# Fitting a nanobody to the strands of a PilZ domain

How does a binder hold a surface that is partly greasy and partly charged? Our target, a PilZ domain-containing protein from Nitrospirota, posed that problem. Its strands offered aromatic and aliphatic side chains interspersed with arginines, and a nearby loop added more positive charge. A nanobody had to cover the hydrocarbon without leaving those charges unsatisfied.

The target sequence: MNLVPKRECSLVTSSEKRAFKRINANIDARFFYGNIFYSGTVLNISEKGMFINTKRFLPSDSMFVIIIREGNALLKVIAKVRRYSVDSGSFYGMGVELLSPSADYVKFINRLKIGV

The starting nanobody: QVQLVESGGGLVQAGGSLRLSCAASGITVSNVIMAWYRQDPGKQRALVARIHTDGEIDYDDSVKGRFTISRDNAKNTVHLQMNSLKPEDTAVYYCNADDLPTFKEYWGQGTQVTVSS

Co-folded model of the target and the binder:
């Protein structure tokens, strides 16, 4: 019996609804939870959140580490699971809130906004 | 030092079977993504099958139902059971390991599979 989370298309809090637009993306990501590394694809991204397409269901409010690559550099961010998304009755991925993302991460987001 | 050693390739008639093996050292196969790739002459390597750290498996559509990837954690090996082989399956097959936190990939030397008509 599969637990299928309710469809959720974006990470939203009251303050984050007003602050940050999501950028469409196709970024390979790695994440670490429960002593296991997983892979996924970031489908949209902002200064404060991501949506990760993955087969891995993490519990709500779980904290975990996400690693993405920009060129030869690795960007590590701490994330918290906030929402799930379901597509055609199957788990599709999760929306996460980023906790205190680094200046390097914010610079990466800014480069994505201008297309470089 | 990570090392991946493939074995089990060879010449087989169409409709036959082969079992490829990949012995790993320097990594634990259950902790990384393990995969089989193939390379045709003059082409880039293409994914055949992948087994994830949590046991989920991906297959290229052309091999679904004929090939099976599996992992033997006790022997630290990964296998590709290749059934109902076709001449189109002729290629060099490579074992691959993807170390998720570092994005480093490791490759074996490859094993030739040749399927005759």
């Amino acid at each position: 019996m599969n637990l299928v989370p309710k469809r959720e298309c974006s990470l939203v809090t009251s303050s984050e609804k007003r602050a940050f637009k999501r950028i469409n993306a196709n970024i390979d990501a790695r994440f670490f939870y429960g002593n296991i590394f997983y892979s996924g694809t970031v489908l949209n991204i902002s200064e404060k959140g991501m949506f990760i397409n993955t087969k891995r269901f993490l519990p709500s409010d779980s904290m975990f580490v996400i690693i993405i690559r920009e060129g030869n550099a690795l960007l590590k961010v701490i994330a918290k699971v906030r929402r799930y998304s379901v597509d055609s009755g199957s788990f599709y991925g999760m929306g996460v809130e980023l906790l205190s993302p680094s200046a390097d991460y914010v610079k990466f987001i800014n480069r994505l906004k201008i297309g470089v | 030092q990570v090392q991946l050693v493939e074995s089990g390739g060879g010449l087989v008639q169409a409709g036959g079977s082969l079992r490829l093996s990949c012995a790993a050292s320097g990594i634990t196969v259950s902790n990384v993504i393990m995969a089989w790739y193939r390379q045709d002459p003059g082409k880039q390597r293409a994914l055949v099958a992948r087994i994830h750290t949590d046991g989920e498996i991906d297959y290229d559509d052309s091999v679904k139902g004929r090939f099976t990837i599996s992992r033997d954690n006790a022997k630290n090996t990964v296998h590709l059971q290749m059934n109902s082989l076709k001449p189109e399956d002729t290629a060099v097959y490579y074992c691959n390991a993807d170390d998720l936190p570092t994005f480093k990939e490791y490759w074996g030397q490859g094993t030739q599979v040749t399927v005759s008509s």

Every structure and binding effect here was computed, and none was measured. Numbering runs sequentially along each chain, without an antibody scheme, and replacements always refer to the binder.

At the start, the binder's CDR3 lay across the strands. Its L100 packed against target R30, F37 and Y38, with a backbone hydrogen bond to R30, while its F103 rested on target R30, I67, I68, R69 and L74. Binder D98 formed a salt bridge with target R30, and D58, in CDR2, formed another with target K55. Each mutant was built from the best design so far and compared with it.

## In and around the starting footprint

H52->F, in CDR2, gave a large predicted loss. The histidine had made no steady contact with the target, yet with phenylalanine there, no reliable pose emerged. The contacts did not explain why.

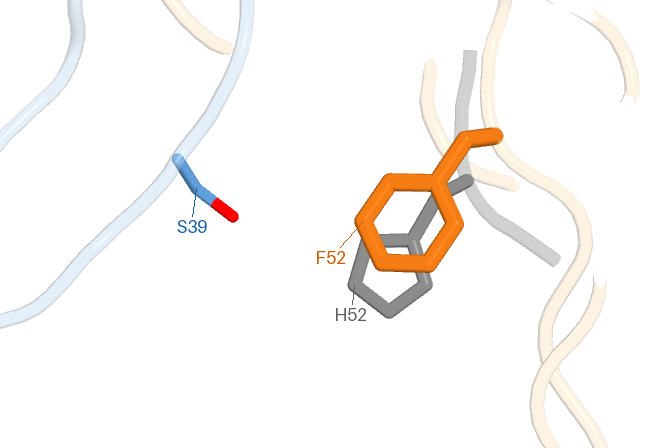
H52->F near target S39, with the old side chain gray, the new one orange and the target blue, as in the other close-ups. These views use one predicted model apiece and draw its polar contacts as dashes; only those that persist from model to model count as bonds in the text.

L100->I + F103->L also brought a large predicted loss. Both residues had packed extensively on the strands, and the mutant could not be placed with confidence. Staying hydrophobic was apparently not enough, although either replacement could have been responsible.

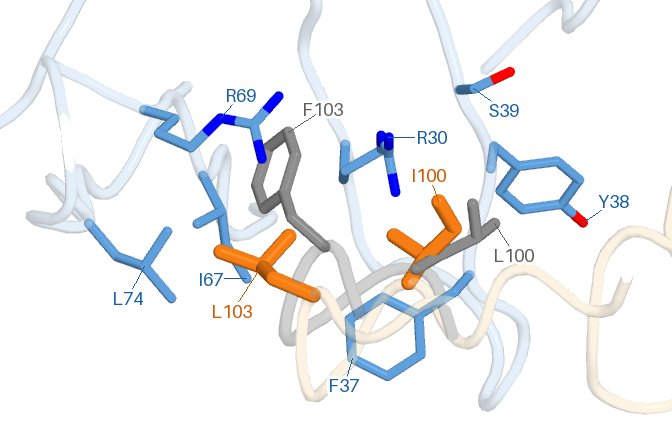
L100->I + F103->L laid onto the earlier pose, with target R30, F37, Y38, S39, I67, R69 and L74.

With T102->V, in CDR3, we saw a predicted loss. The threonine had only grazed target L74, and the valine mutant had no dependable pose. Valine has nearly the same shape but no hydroxyl, so perhaps that group supported the loop or favored facing water.

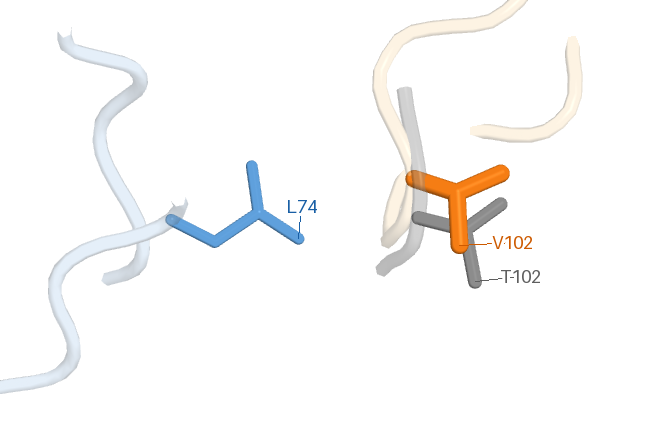
T102->V beside target L74.

T28->S + D54->G left the prediction about level. Binder position 28, in CDR1, made no steady contact before or after. In CDR2, D54 had packed on target Y38, which the glycine scarcely reached, so that packing seemed dispensable. Neither replacement was kept.

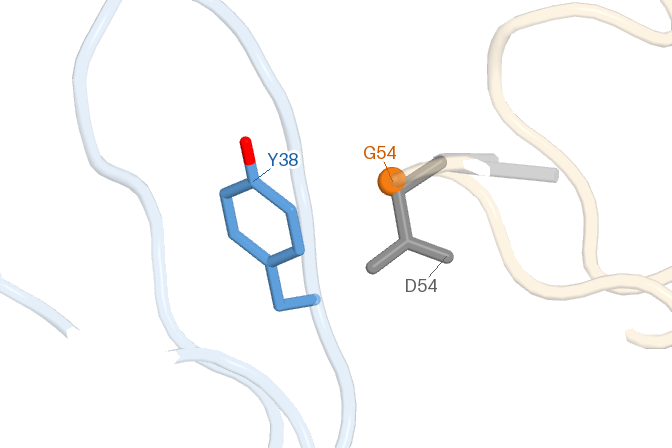
D54->G beside target Y38.

## CDR1, CDR2 and the neighboring CDR3

V32->S + H52->F produced a predicted gain and became the best design so far. Neither position touched the target steadily, before or after. Remember that F52 alone had been costly: adding S32 in CDR1 reversed that result. The serine may have changed how the loops accommodated the ring, but we never saw S32 on its own.

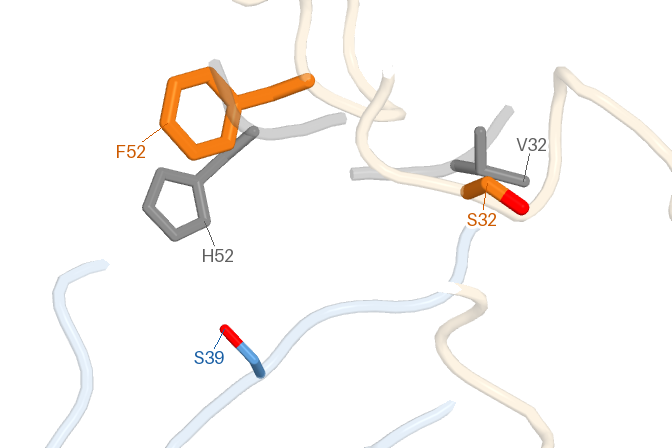
V32->S + H52->F near target S39.

D98->Q + L100->V led to a large predicted loss. The binder moved to a different pose, giving up the D98 salt bridge and L100 backbone bond to target R30. Now Q98 hydrogen-bonded to target R56 and the backbone of F57, while V100 packed on target V86. Losing a charge and shortening the leucine together may have released CDR3 from its seat.

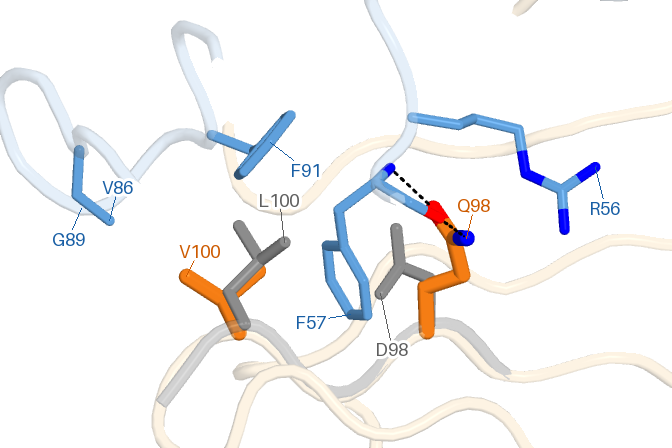
D98->Q + L100->V with the old binder laid onto the new pose, among target R56, F57, V86, G89 and F91.

D54->G, this time alone, yielded a predicted gain and was carried forward. In this background the aspartate had packed on target Y38 and R56 and formed a salt bridge with R56. Glycine instead bonded to R56 through its backbone, and binder F52 came to pack on target K55. Removing the side chain plausibly let CDR2 settle against the target loop. The earlier neutral result, which included T28->S and lacked S32 and F52, suggested that the benefit depended on context.

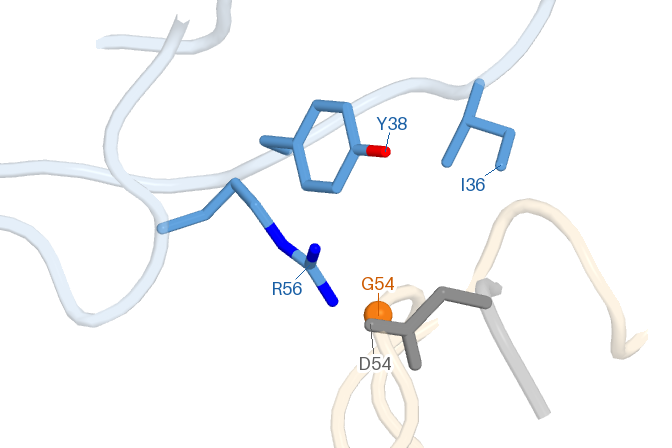
D54->G among target I36, Y38 and R56.

For D58->Q + L100->Q, the result was a large predicted loss. No convincing pose remained. The pair removed the charge facing target K55 and put a polar amide where leucine had packed against target F37 and Y38. Either could have hurt.

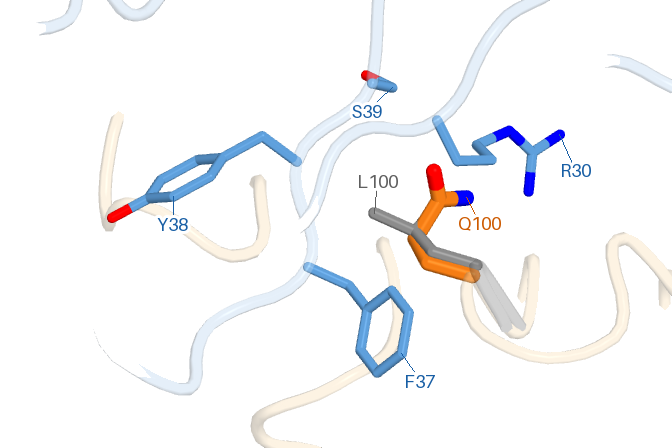
L100->Q laid onto the earlier pose, with target R30, F37, Y38 and S39.

T28->S by itself made no appreciable predicted difference and was not kept. Neither side chain engaged the target steadily, so there was little for the missing methyl group to affect.

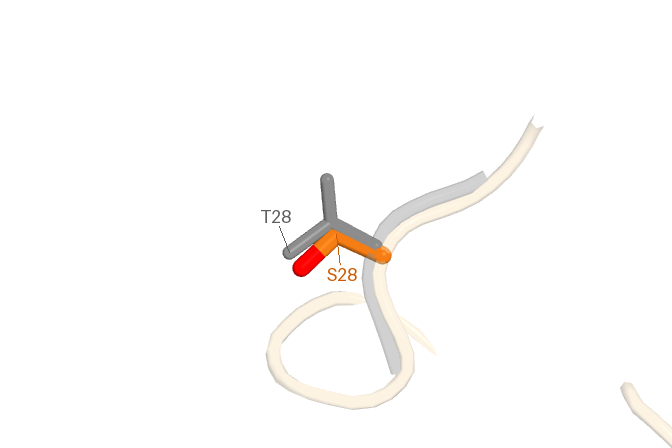
T28->S, with no target residue close enough to draw.

## Side chains facing the strands

E56->Y + L100->A came out as a large predicted loss. In CDR2, Y56 still packed on target K55 but could not reproduce the glutamate's salt bridge with target R56. Alanine kept the backbone bond to target R30 and touched F37, but surrendered the packing on R30, Y38 and S39. Binder F52 and D58 also lost hold of target K55, and a new contact between binder F103 and target A29 evidently did not compensate.

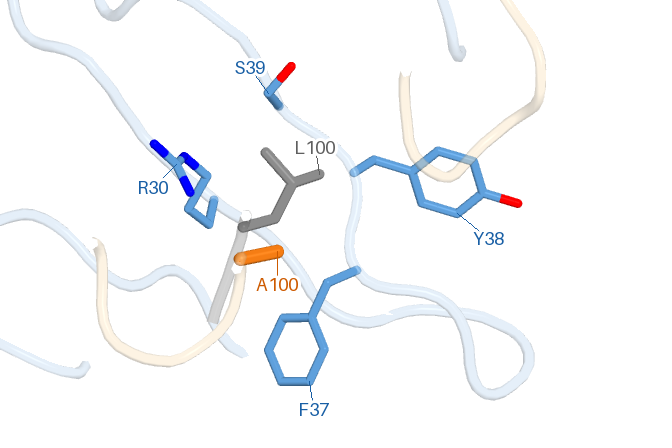
L100->A against target R30, F37, Y38 and S39.

F103->L alone caused a large predicted loss. The phenylalanine had by then spanned target D28, R30, I67, I68, R69 and L74, with a backbone bond to R69, and leucine left the pose uncertain. A broad, flat ring can lie against both aliphatic residues and arginine side chains, and a smaller, branched group probably could not cover that patch.

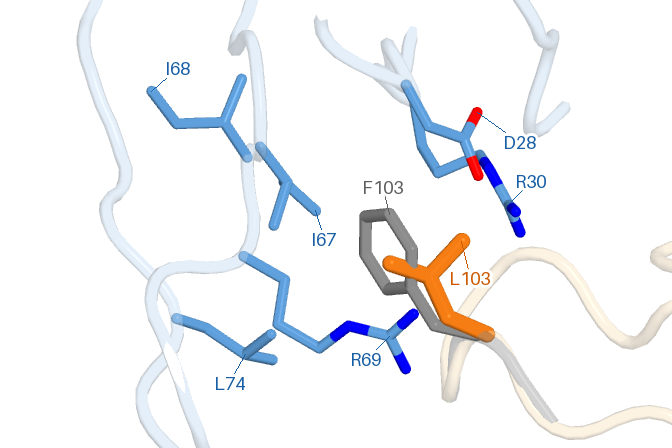
F103->L laid onto the earlier pose, with target D28, R30, I67, I68, R69 and L74.

T28->S + I33->D delivered a predicted gain, and both replacements stayed. In CDR1, isoleucine had merely brushed target S39, whereas aspartate hydrogen-bonded to it, and binder F103 added packing on target A29. A carboxylate is a natural partner for a serine hydroxyl. Since S28 still made no steady contact and had been neutral alone, D33 was the likelier contributor, though it was not tested separately.

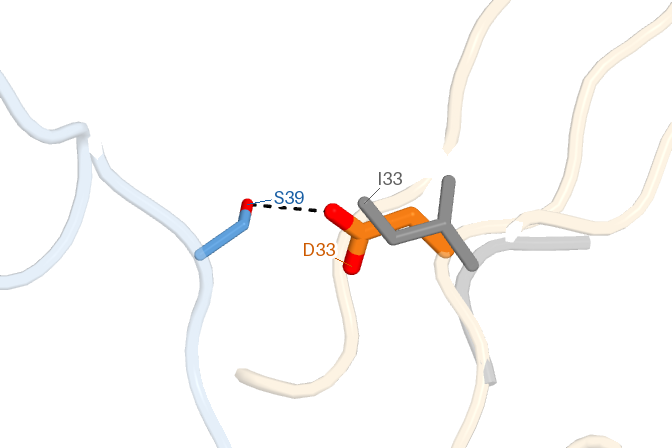
I33->D beside target S39.

D33->N + F103->M resulted in a large predicted loss. Asparagine lost the hydrogen bond to target S39, while methionine kept the ring's contacts except for target A29. In CDR2, F52 left target K55, and the G54 backbone bond and E56 salt bridge to target R56 disappeared. These modest substitutions seemed to disturb the wider fit, with the blame impossible to divide.

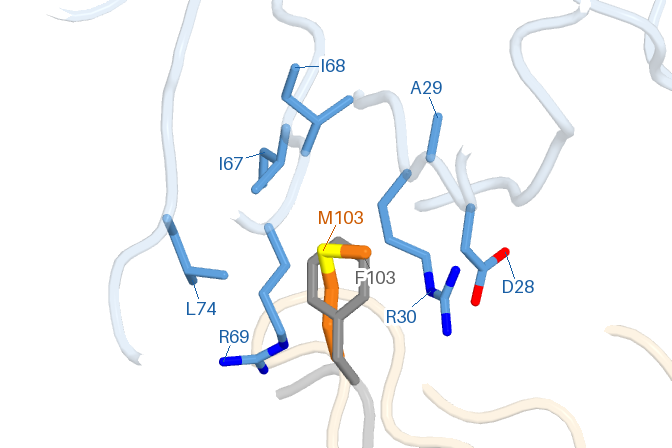
F103->M among target D28, A29, R30, I67, I68, R69 and L74.

## Between the target's loop and its strands

A large predicted loss followed F52->Q + F103->Q. One binder ring had packed on target K55 and the other across the strands, and without them the complex had no trustworthy pose. Polar amides were presumably poor substitutes for those flat, nonpolar faces.

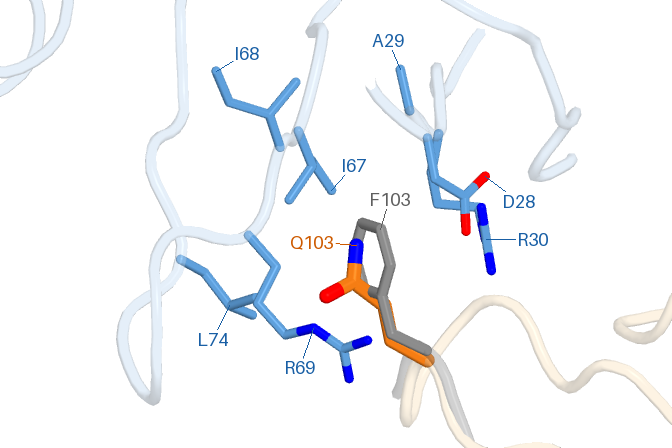
F103->Q laid onto the earlier pose, with target D28, A29, R30, I67, I68, R69 and L74.

D33->T + F103->L likewise registered a large predicted loss. Threonine made no steady contact with the target. Leucine retained the backbone bond to target R69 but no longer reached A29, I68 or L74, consistent with its being too small. Binder N31 picked up target F37, while binder F52 and E56 stopped packing on target K55 and G54 lost its bond to target R56.

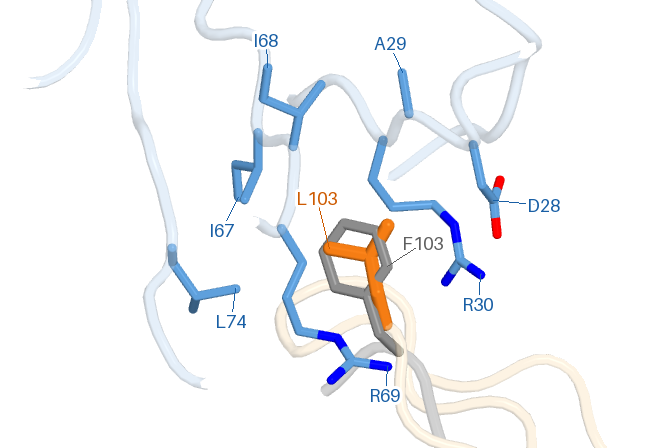
F103->L among target D28, A29, R30, I67, I68, R69 and L74.

G54->Y + L100->D incurred a large predicted loss. The mutant found no credible pose. Tyrosine may have crowded the spot where glycine bonded to target R56, and aspartate would have brought a charge into the leucine's largely nonpolar seat.

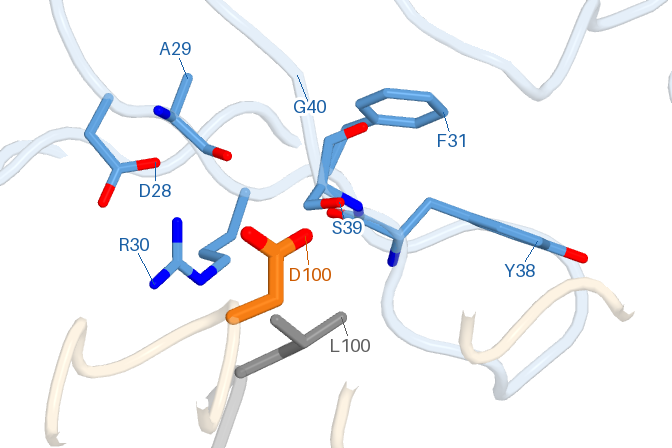
L100->D laid onto the earlier pose, with target D28, A29, R30, F31, Y38, S39 and G40.

L100->I on its own meant a large predicted loss. Isoleucine kept the backbone bond to target R30 and packed on R30, F37 and Y38, but missed S39. Binder D99 gained a backbone bond to target R30, while G54 lost its bond to target R56. These residues are isomers, so shape was the likely issue: branching closer to the backbone may have shifted how the binder sat.

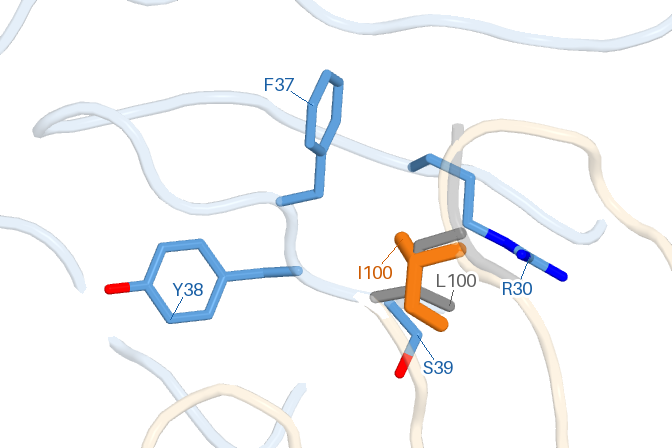
L100->I against target R30, F37, Y38 and S39.

## What the site asks of a binder

The best design overall carried T28->S + V32->S + I33->D + H52->F + D54->G. It showed a large predicted gain over the start, with a confidently modelled interface.

Its sequence: QVQLVESGGGLVQAGGSLRLSCAASGISVSNSDMAWYRQDPGKQRALVARIFTGGEIDYDDSVKGRFTISRDNAKNTVHLQMNSLKPEDTAVYYCNADDLPTFKEYWGQGTQVTVSS

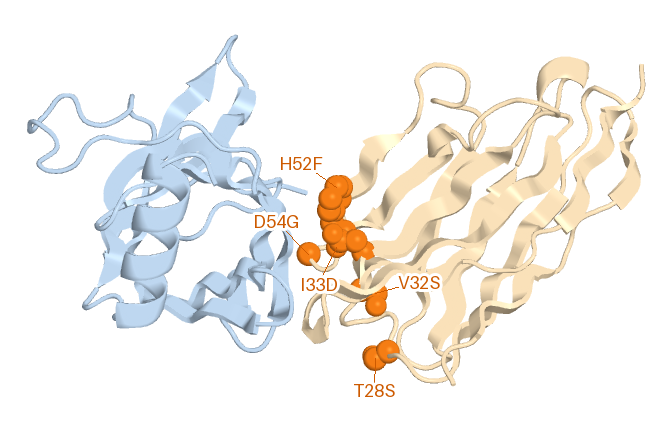
The final complex, with the target pale blue, the binder pale orange and side chains that differ from the start as orange spheres.

The predictions favored leaving CDR3 intact: leucine at binder position 100 against target R30, F37, Y38 and S39, P101 on target F37, and phenylalanine at 103 across the patch around target I67, R69 and L74. Every mutant that altered 100 or 103 gave a large predicted loss, and valine at 102 was also disfavored.

Around that core, the favored design placed acidic side chains opposite polar partners: binder D33 with target S39, E56 with R56, D58 with K55, and D98 with R30, despite the like charge of target D28 nearby. Their individual worth was not isolated. In CDR2, binder T53 bonded to the backbone of target F37, glycine suited position 54, and F52 was favored only in the company of S32.

The predictions therefore argued for keeping the acidic partners and a close-fitting CDR2, and against smaller, polar or differently branched side chains at 100 and 103, however conservative they looked.